Biochemist: The target is a DUF4258 domain-containing protein from Bacteroidota: MTFLKRLKFYGFGFGLGLMIVYALFGTRSCVTPNEQKMQELVFQQFQLSEKAKCKLICLRKNEQLLKIELRHFEVNYDVSDVHKKPCGEYFIQPKKEFTSSYNYKLVMRDCDTITRIDDISITSSTTCTCQ

The starting binder is a nanobody: QVQLVESGGGLVQAGGSLRLSCAASGITIINYFVGWYRQAPGKERELVAGIFVRDGSTYYADSVKGRFTISRDNAKNTVYLQMNSLKPEDTAVYYCAALGPNFSTPDYWGQGTQVTVSS

Predicted starting complex, target first:
């Protein structure tokens, strides 16, 4: 009796604790570390290299549209060098469900308060002569 | 609750015109990029035209430039796509989407409207 009564009270407290955690955090989405990093990179001020500027013009896009489209992109950590000096290097590609929707990839550098865009790689047959 | 409702699709002969409407409720679209995306059978969804509602700057895919015109009516919380000189290649389901600058807001998508262009 006393053991079973204690078990019921512990179960009630655990269940109530789970309900409180769920109520406070249950609508918190599955924000992955990848999505969090993408947000950090996009919220920073962009500095485009001359090569990246030329590529963006070839795509007929501007920085404002680029920031909107990056909602559909992800970090490819397999090829990124996040410890690269002086700024971490991040290779950015369309998410799996958007690979046919976007014809470019990016090389970004995370310089704390500034995101440098070193290059934009155009993956279609579009001819673009940039240095 | 947020809704984007597309209207104005239908069947039209090649060379004809249609006007699509995207009416938003539950959000005010002034701070959004509103885009028209299309998806043909067996193909992935592509952006064909978009507008930054606040400043009116626009984007057009090369395949529709000069034929399609995107516009806004902020009083009606609505974005329009005027489609002229339609081609059979324009046949697709057309979706309206509202995308904010803040990644923490979700993408908002309409249910789509069918556009069919016959030869």
């Amino acid at each position: 009796m006393t053991f079973l009564k204690r078990l019921k009270f512990y179960g009630f407290g655990f269940g109530l604790g789970l309900m409180i955690v769920y109520a406070l955090f249950g609508t918190r989405s599955c924000v992955t570390p990848n999505e969090q990093k993408m947000q950090e990179l996009v919220f920073q001020q962009f500095q485009l290299s001359e090569k990246a500027k030329c590529k963006l013009i070839c795509l007929r896009k501007n920085e404002q549209l680029l920031k909107i489209e990056l909602r559909h992109f992800e970090v490819n950590y397999d090829v990124s060098d996040v410890h690269k000096k002086p700024c971490g290097e991040y290779f950015i590609q369309p998410k799996k469900e958007f690979t046919s929707s976007y014809n470019y990839k990016l090389v970004m550098r995370d310089c704390d308060t500034i995101t440098r865009i070193d290059d934009i790689s155009i993956t279609s047959s579009t001819t673009c002569t940039c240095q | 609750q947020v809704q984007l409702v597309e209207s104005g699709g239908g069947l039209v002969q090649a060379g004809g015109s249609l006007r699509l409407s995207c009416a938003a409720s539950g959000i005010t679209i002034i701070n959004y990029f509103v885009g028209w995306y299309r998806q043909a059978p067996g193909k992935e969804r592509e952006l064909v035209a978009g507008i930054f509602v606040r400043d009116g700057s626009t984007y057009y895919a090369d395949s529709v430039k000069g034929r399609f015109t995107i516009s806004r009516d902020n009083a009606k919380n609505t974005v329009y796509l005027q489609m002229n000189s339609l081609k059979p290649e324009d046949t697709a389901v057309y979706y309206c989407a509202a995308l904010g600058p803040n990644f923490s807001t979700p993408d908002y998508w309409g249910q789509g409207t069918q556009v069919t262009v016959s030869s």

How does it sit?

Structural biologist: Every structure and outcome here is a computed prediction, not an assay result. Numbering runs sequentially along each chain, without an antibody scheme. The binder's Phe33 in CDR1 and Phe52 in CDR2 cover target Leu65 and Ile68 on a helix. In CDR3, Phe103 lies against target Met38, Gln39, Val42, Leu70 and Arg71. That arginine also hydrogen-bonds to the loop's backbone and forms a salt bridge with binder Asp107.

Biochemist: Do Phe103Leu, Ser104Val and Thr105Leu improve affinity?

Structural biologist: No, predicted affinity drops sharply, and no reliable pose emerges. Leucine may fill Phe103's site poorly, or replacing Thr105 may disturb its backbone bond to target Arg71.

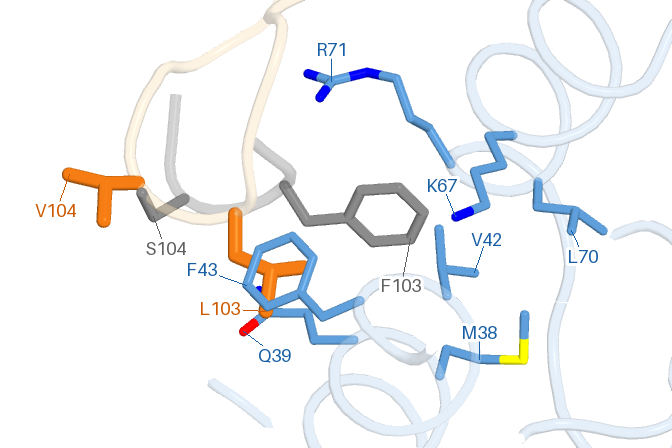
Phe103Leu and Ser104Val overlaid on the earlier pose near target Met38, Val42 and Arg71, with old side chains gray, new ones orange and target residues blue. Dashes in these pictures mark polar contacts in a single prediction; the text follows the consensus of the predictions, so the two can differ.

Biochemist: Following Phe33Asn and Asp107Glu, how does the binder compare with the running best, still the starting design?

Structural biologist: It should bind worse, and its placement is uncertain. Polar asparagine probably suits target Leu65 and Ile68 less than a ring does, while the longer glutamate may misalign the salt bridge.

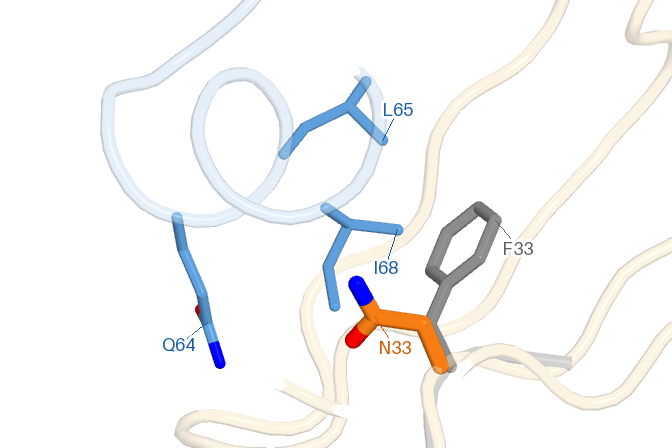
Phe33Asn overlaid on the earlier pose near target Leu65 and Ile68.

Biochemist: Might Phe33Val, Phe52Asn and Ser104Ala weaken binding?

Structural biologist: Yes, much poorer binding is expected, with no dependable pose. Ser104 only grazes target Gln39, so losing both rings over the hydrophobic helix face is the likelier cause.

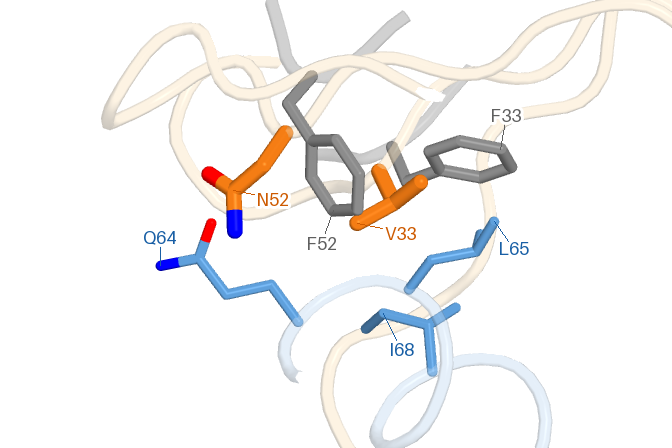
Phe52Asn and Phe33Val beside target Gln64, Leu65 and Ile68.

Biochemist: Do Asp55Gly and Gly100Val improve affinity?

Structural biologist: Yes, predicted affinity improves, and both changes carry forward. Position 55 in CDR2 gives up a marginal contact with target Gln64, while Val100 keeps the backbone bond to target Arg71. Binder Pro101, Asn102 and Phe103 gain contacts with target Lys67, Phe43 and Glu35, respectively. Valine may steady CDR3, being less flexible than glycine, but neither change is tested alone.

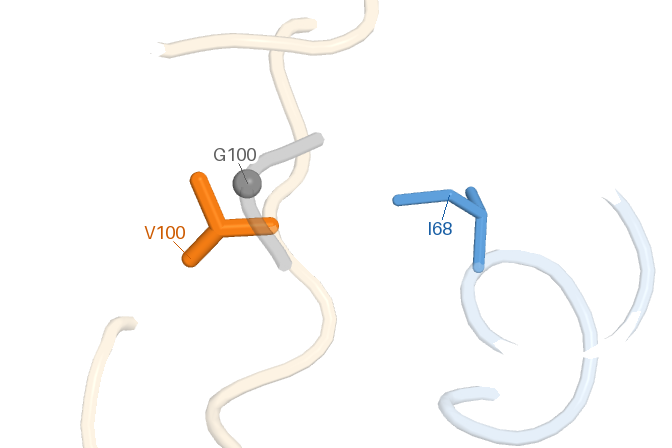
Gly100Val beside target Ile68.

Biochemist: How does a variant with Phe33Tyr, Phe103Met and Asp107Gln compare with this running best?

Structural biologist: It should bind far worse, and cannot be placed reliably. Asp107 pairs with target Arg71 and hydrogen-bonds to target His72. Neutral glutamine cannot form that salt bridge, though this step cannot separate the three changes.

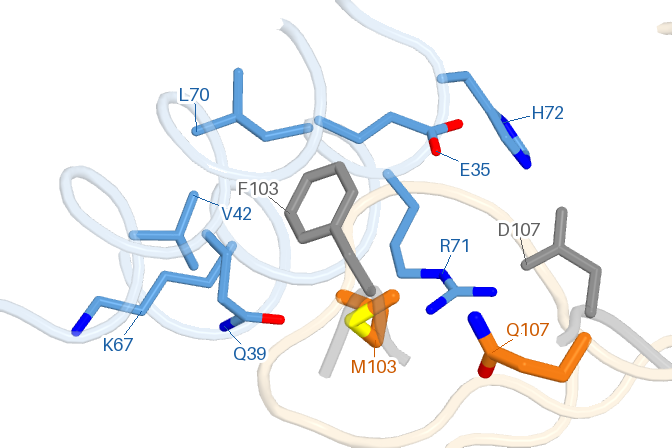
Phe103Met and Asp107Gln overlaid on the earlier pose near target Val42, Arg71 and His72.

Biochemist: Might Asn102Leu, Pro106Val and Asp107Glu weaken binding?

Structural biologist: Yes, much poorer binding is expected. All three original residues meet target Arg71, the proline only lightly. The loop may lose its fit around that arginine, but there is no trustworthy pose to check.

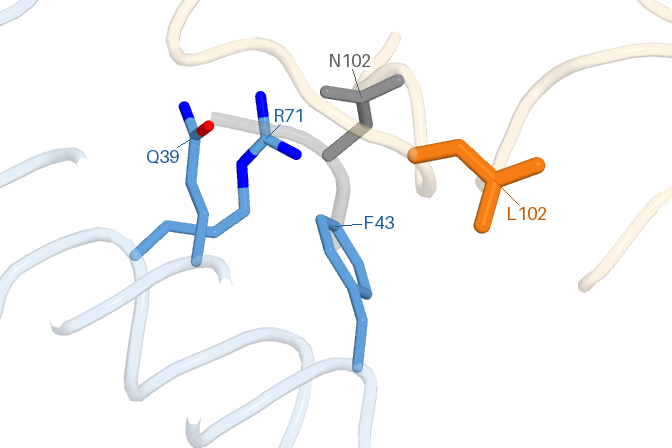
Asn102Leu beside target Gln39, Phe43 and Arg71.

Biochemist: Do Val100Arg and Phe103Tyr raise affinity?

Structural biologist: No, predicted affinity falls steeply, leaving the pose unresolved. Arginine adds positive charge where the backbone meets target Arg71, and tyrosine's hydroxyl may be awkward to bury near target Met38 and Val42.

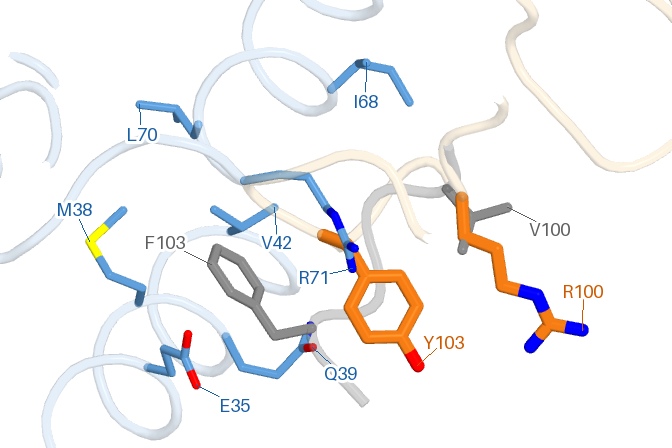
Phe103Tyr and Val100Arg overlaid on the earlier pose near target Met38, Val42 and Arg71.

Biochemist: Following Tyr59Ile and Phe103Trp, how does binding compare?

Structural biologist: It is predicted to be far worse. Ile59 in CDR2 still touches target Leu65, and Trp103 occupies roughly the old site. However, binder Pro101 leaves target Lys67, and backbone hydrogen bonds disappear from binder Asn102 to target Arg71 and from binder Arg45 to target Ser101. The larger ring may be displacing the loop.

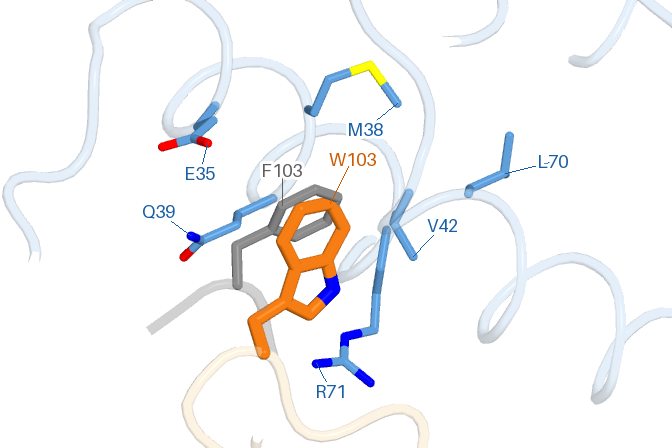
Phe103Trp beside target Met38, Val42 and Leu70.

Biochemist: Might a variant with Leu99Ile, Val100Gly and Phe103Tyr bind more poorly?

Structural biologist: Yes, far poorer binding is expected, without a settled pose. Leu99 in CDR3 rests on target Ile68, and isoleucine branches differently. That, glycine's restored flexibility or the added hydroxyl could be responsible.

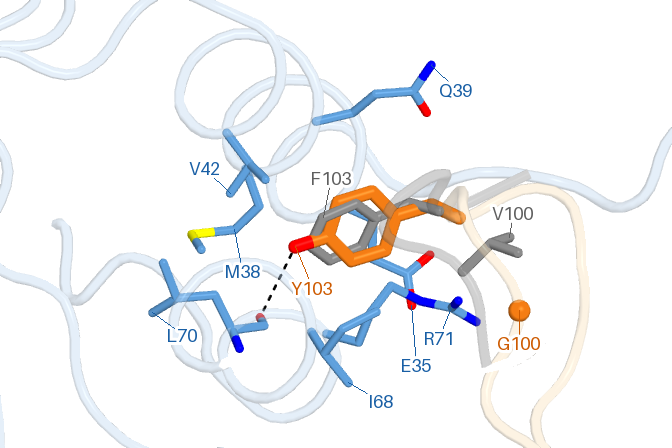
Phe103Tyr and Val100Gly beside target Val42, Ile68 and Arg71.

Biochemist: Does affinity improve with Leu99Ile, Val100Trp and Thr105Glu?

Structural biologist: No, computed affinity drops heavily, and the new contacts are uncertain. Val100 and Thr105 both hold target Arg71 through their backbones, so added bulk or charge might distort that arrangement.

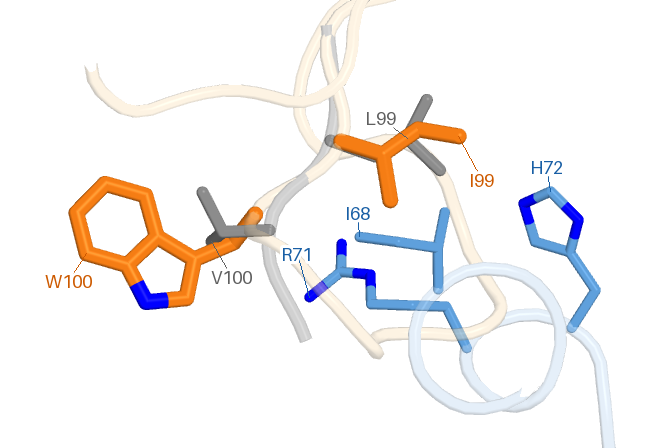
Val100Trp and Leu99Ile overlaid on the earlier pose near target Ile68, Arg71 and His72.

Biochemist: How do Phe52Tyr and Val100Arg fare against the running best?

Structural biologist: The variant should bind far worse, with no convincing pose. Phe52 lies against target Gln64, Leu65 and Ile68, where a hydroxyl may fit badly. Val100Arg again accompanies a large loss, which suggests charge repulsion without proving it.

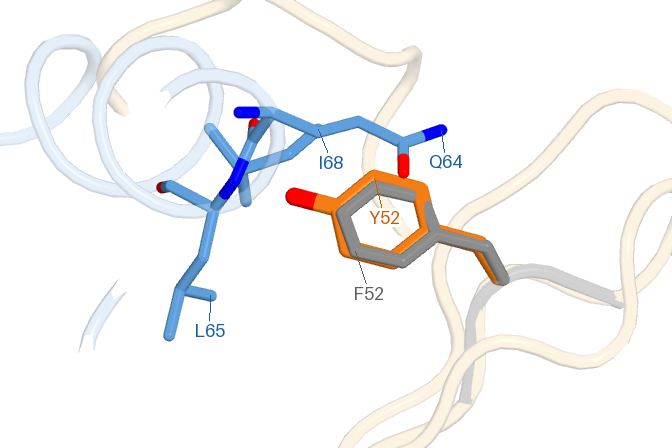
Phe52Tyr overlaid on the earlier pose near target Gln64, Leu65 and Ile68.

Biochemist: Might Pro101Ile, Asn102Gly and Phe103Tyr weaken binding?

Structural biologist: Yes, much weaker binding is expected, and the placement is unclear. Pro101 and Asn102 contact target Lys67 and Phe43. Removing proline and adding glycine could loosen the loop as well as alter that packing.

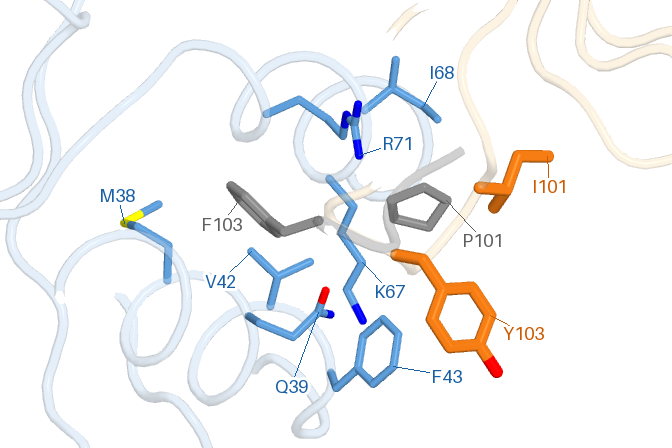
Phe103Tyr and Pro101Ile overlaid on the earlier pose near target Val42, Phe43 and Lys67.

Biochemist: Do Phe52Trp and Ser57Thr improve affinity?

Structural biologist: No, predicted affinity drops. Trp52 keeps target Gln64 and Leu65 but loses Ile68, while binder position 57 only brushes target Gln64 either way. The bigger ring seems to match this helix less well.

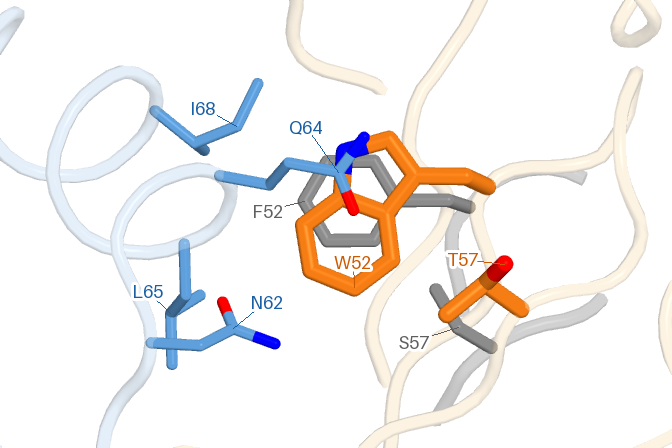
Phe52Trp and Ser57Thr beside target Gln64, Leu65 and Ile68.

Biochemist: Following Leu99Tyr, Phe103Tyr and Ser104Asp, how does the binder compare?

Structural biologist: It should bind far worse, and lacks a credible pose. Tyr99 may crowd target Ile68, and Tyr103 brings the hydroxyl again. Asp104 adds charge where serine skims target Ser29, Val31 and Gln39. Any of them could contribute.

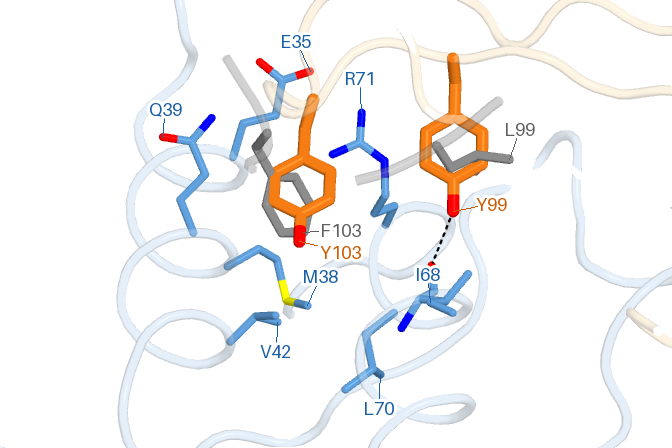
Phe103Tyr and Leu99Tyr beside target Met38, Val42 and Ile68.

Biochemist: Might Phe33Tyr, Phe103Met and Ser104Asn weaken binding?

Structural biologist: No, this variant should bind better, and becomes the running best. Tyr33 keeps target Leu65 and Ile68, flexible Met103 fits against target Met38, Gln39, Val42 and Arg71, and Asn104 stays peripheral. In the framework, Tyr37 gains packing with target Phe98 and a hydrogen bond to target Tyr102, and Leu47 gains a backbone bond to target Ser101. Contacts with target Glu35, Phe43, Lys67 and Ser100 are lost, so the contacts at the changed positions alone don't explain the gain.

The earlier step with Phe33Tyr and Phe103Met had Asp107Gln instead of Ser104Asn. The contrast suggests that Asp107 matters, although Asn104 may also help.

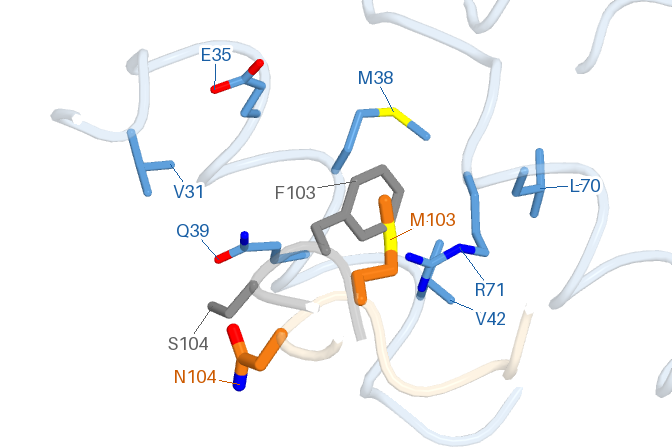
Phe103Met and Ser104Asn beside target Met38, Gln39, Val42 and Arg71.

Biochemist: Which design is best overall?

Structural biologist: The one carrying Phe33Tyr, Asp55Gly, Gly100Val, Phe103Met and Ser104Asn: QVQLVESGGGLVQAGGSLRLSCAASGITIINYYVGWYRQAPGKERELVAGIFVRGGSTYYADSVKGRFTISRDNAKNTVYLQMNSLKPEDTAVYYCAALVPNMNTPDYWGQGTQVTVSS

It is predicted to bind far better than the start, with moderate confidence in its interface.

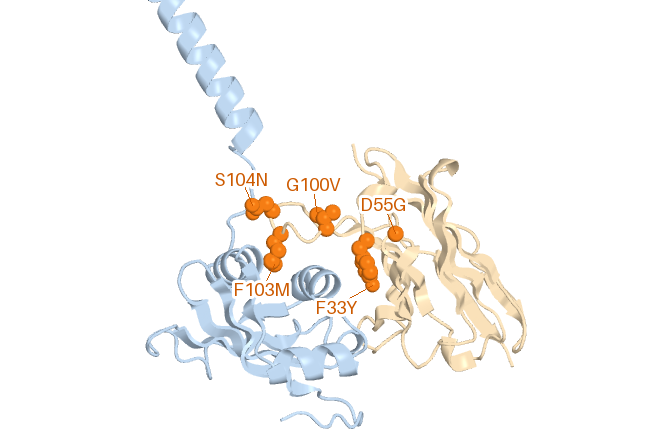
The final complex, with the target pale blue, the binder pale orange and side chains that differ from the start as orange spheres.

Biochemist: What does this target want from a binder?

Structural biologist: The predictions favor covering target Leu65 and Ile68 with phenylalanine or tyrosine at binder position 33 and phenylalanine at 52, supported by Tyr59 and Leu99. They favor a CDR3 that holds target Arg71 through the backbone at 100, 102 and 105, with valine at 100 and aspartate at 107. Binder position 103 suits methionine or phenylalanine, hydrophobic partners for target Met38 and Val42.

They disfavor designs that remove the rings at 33 and 52, enlarge 52, replace Asp107, or put arginine or tryptophan at 100, and those with leucine, tyrosine or tryptophan at 103. Because every step combines changes, each single-position preference remains an inference.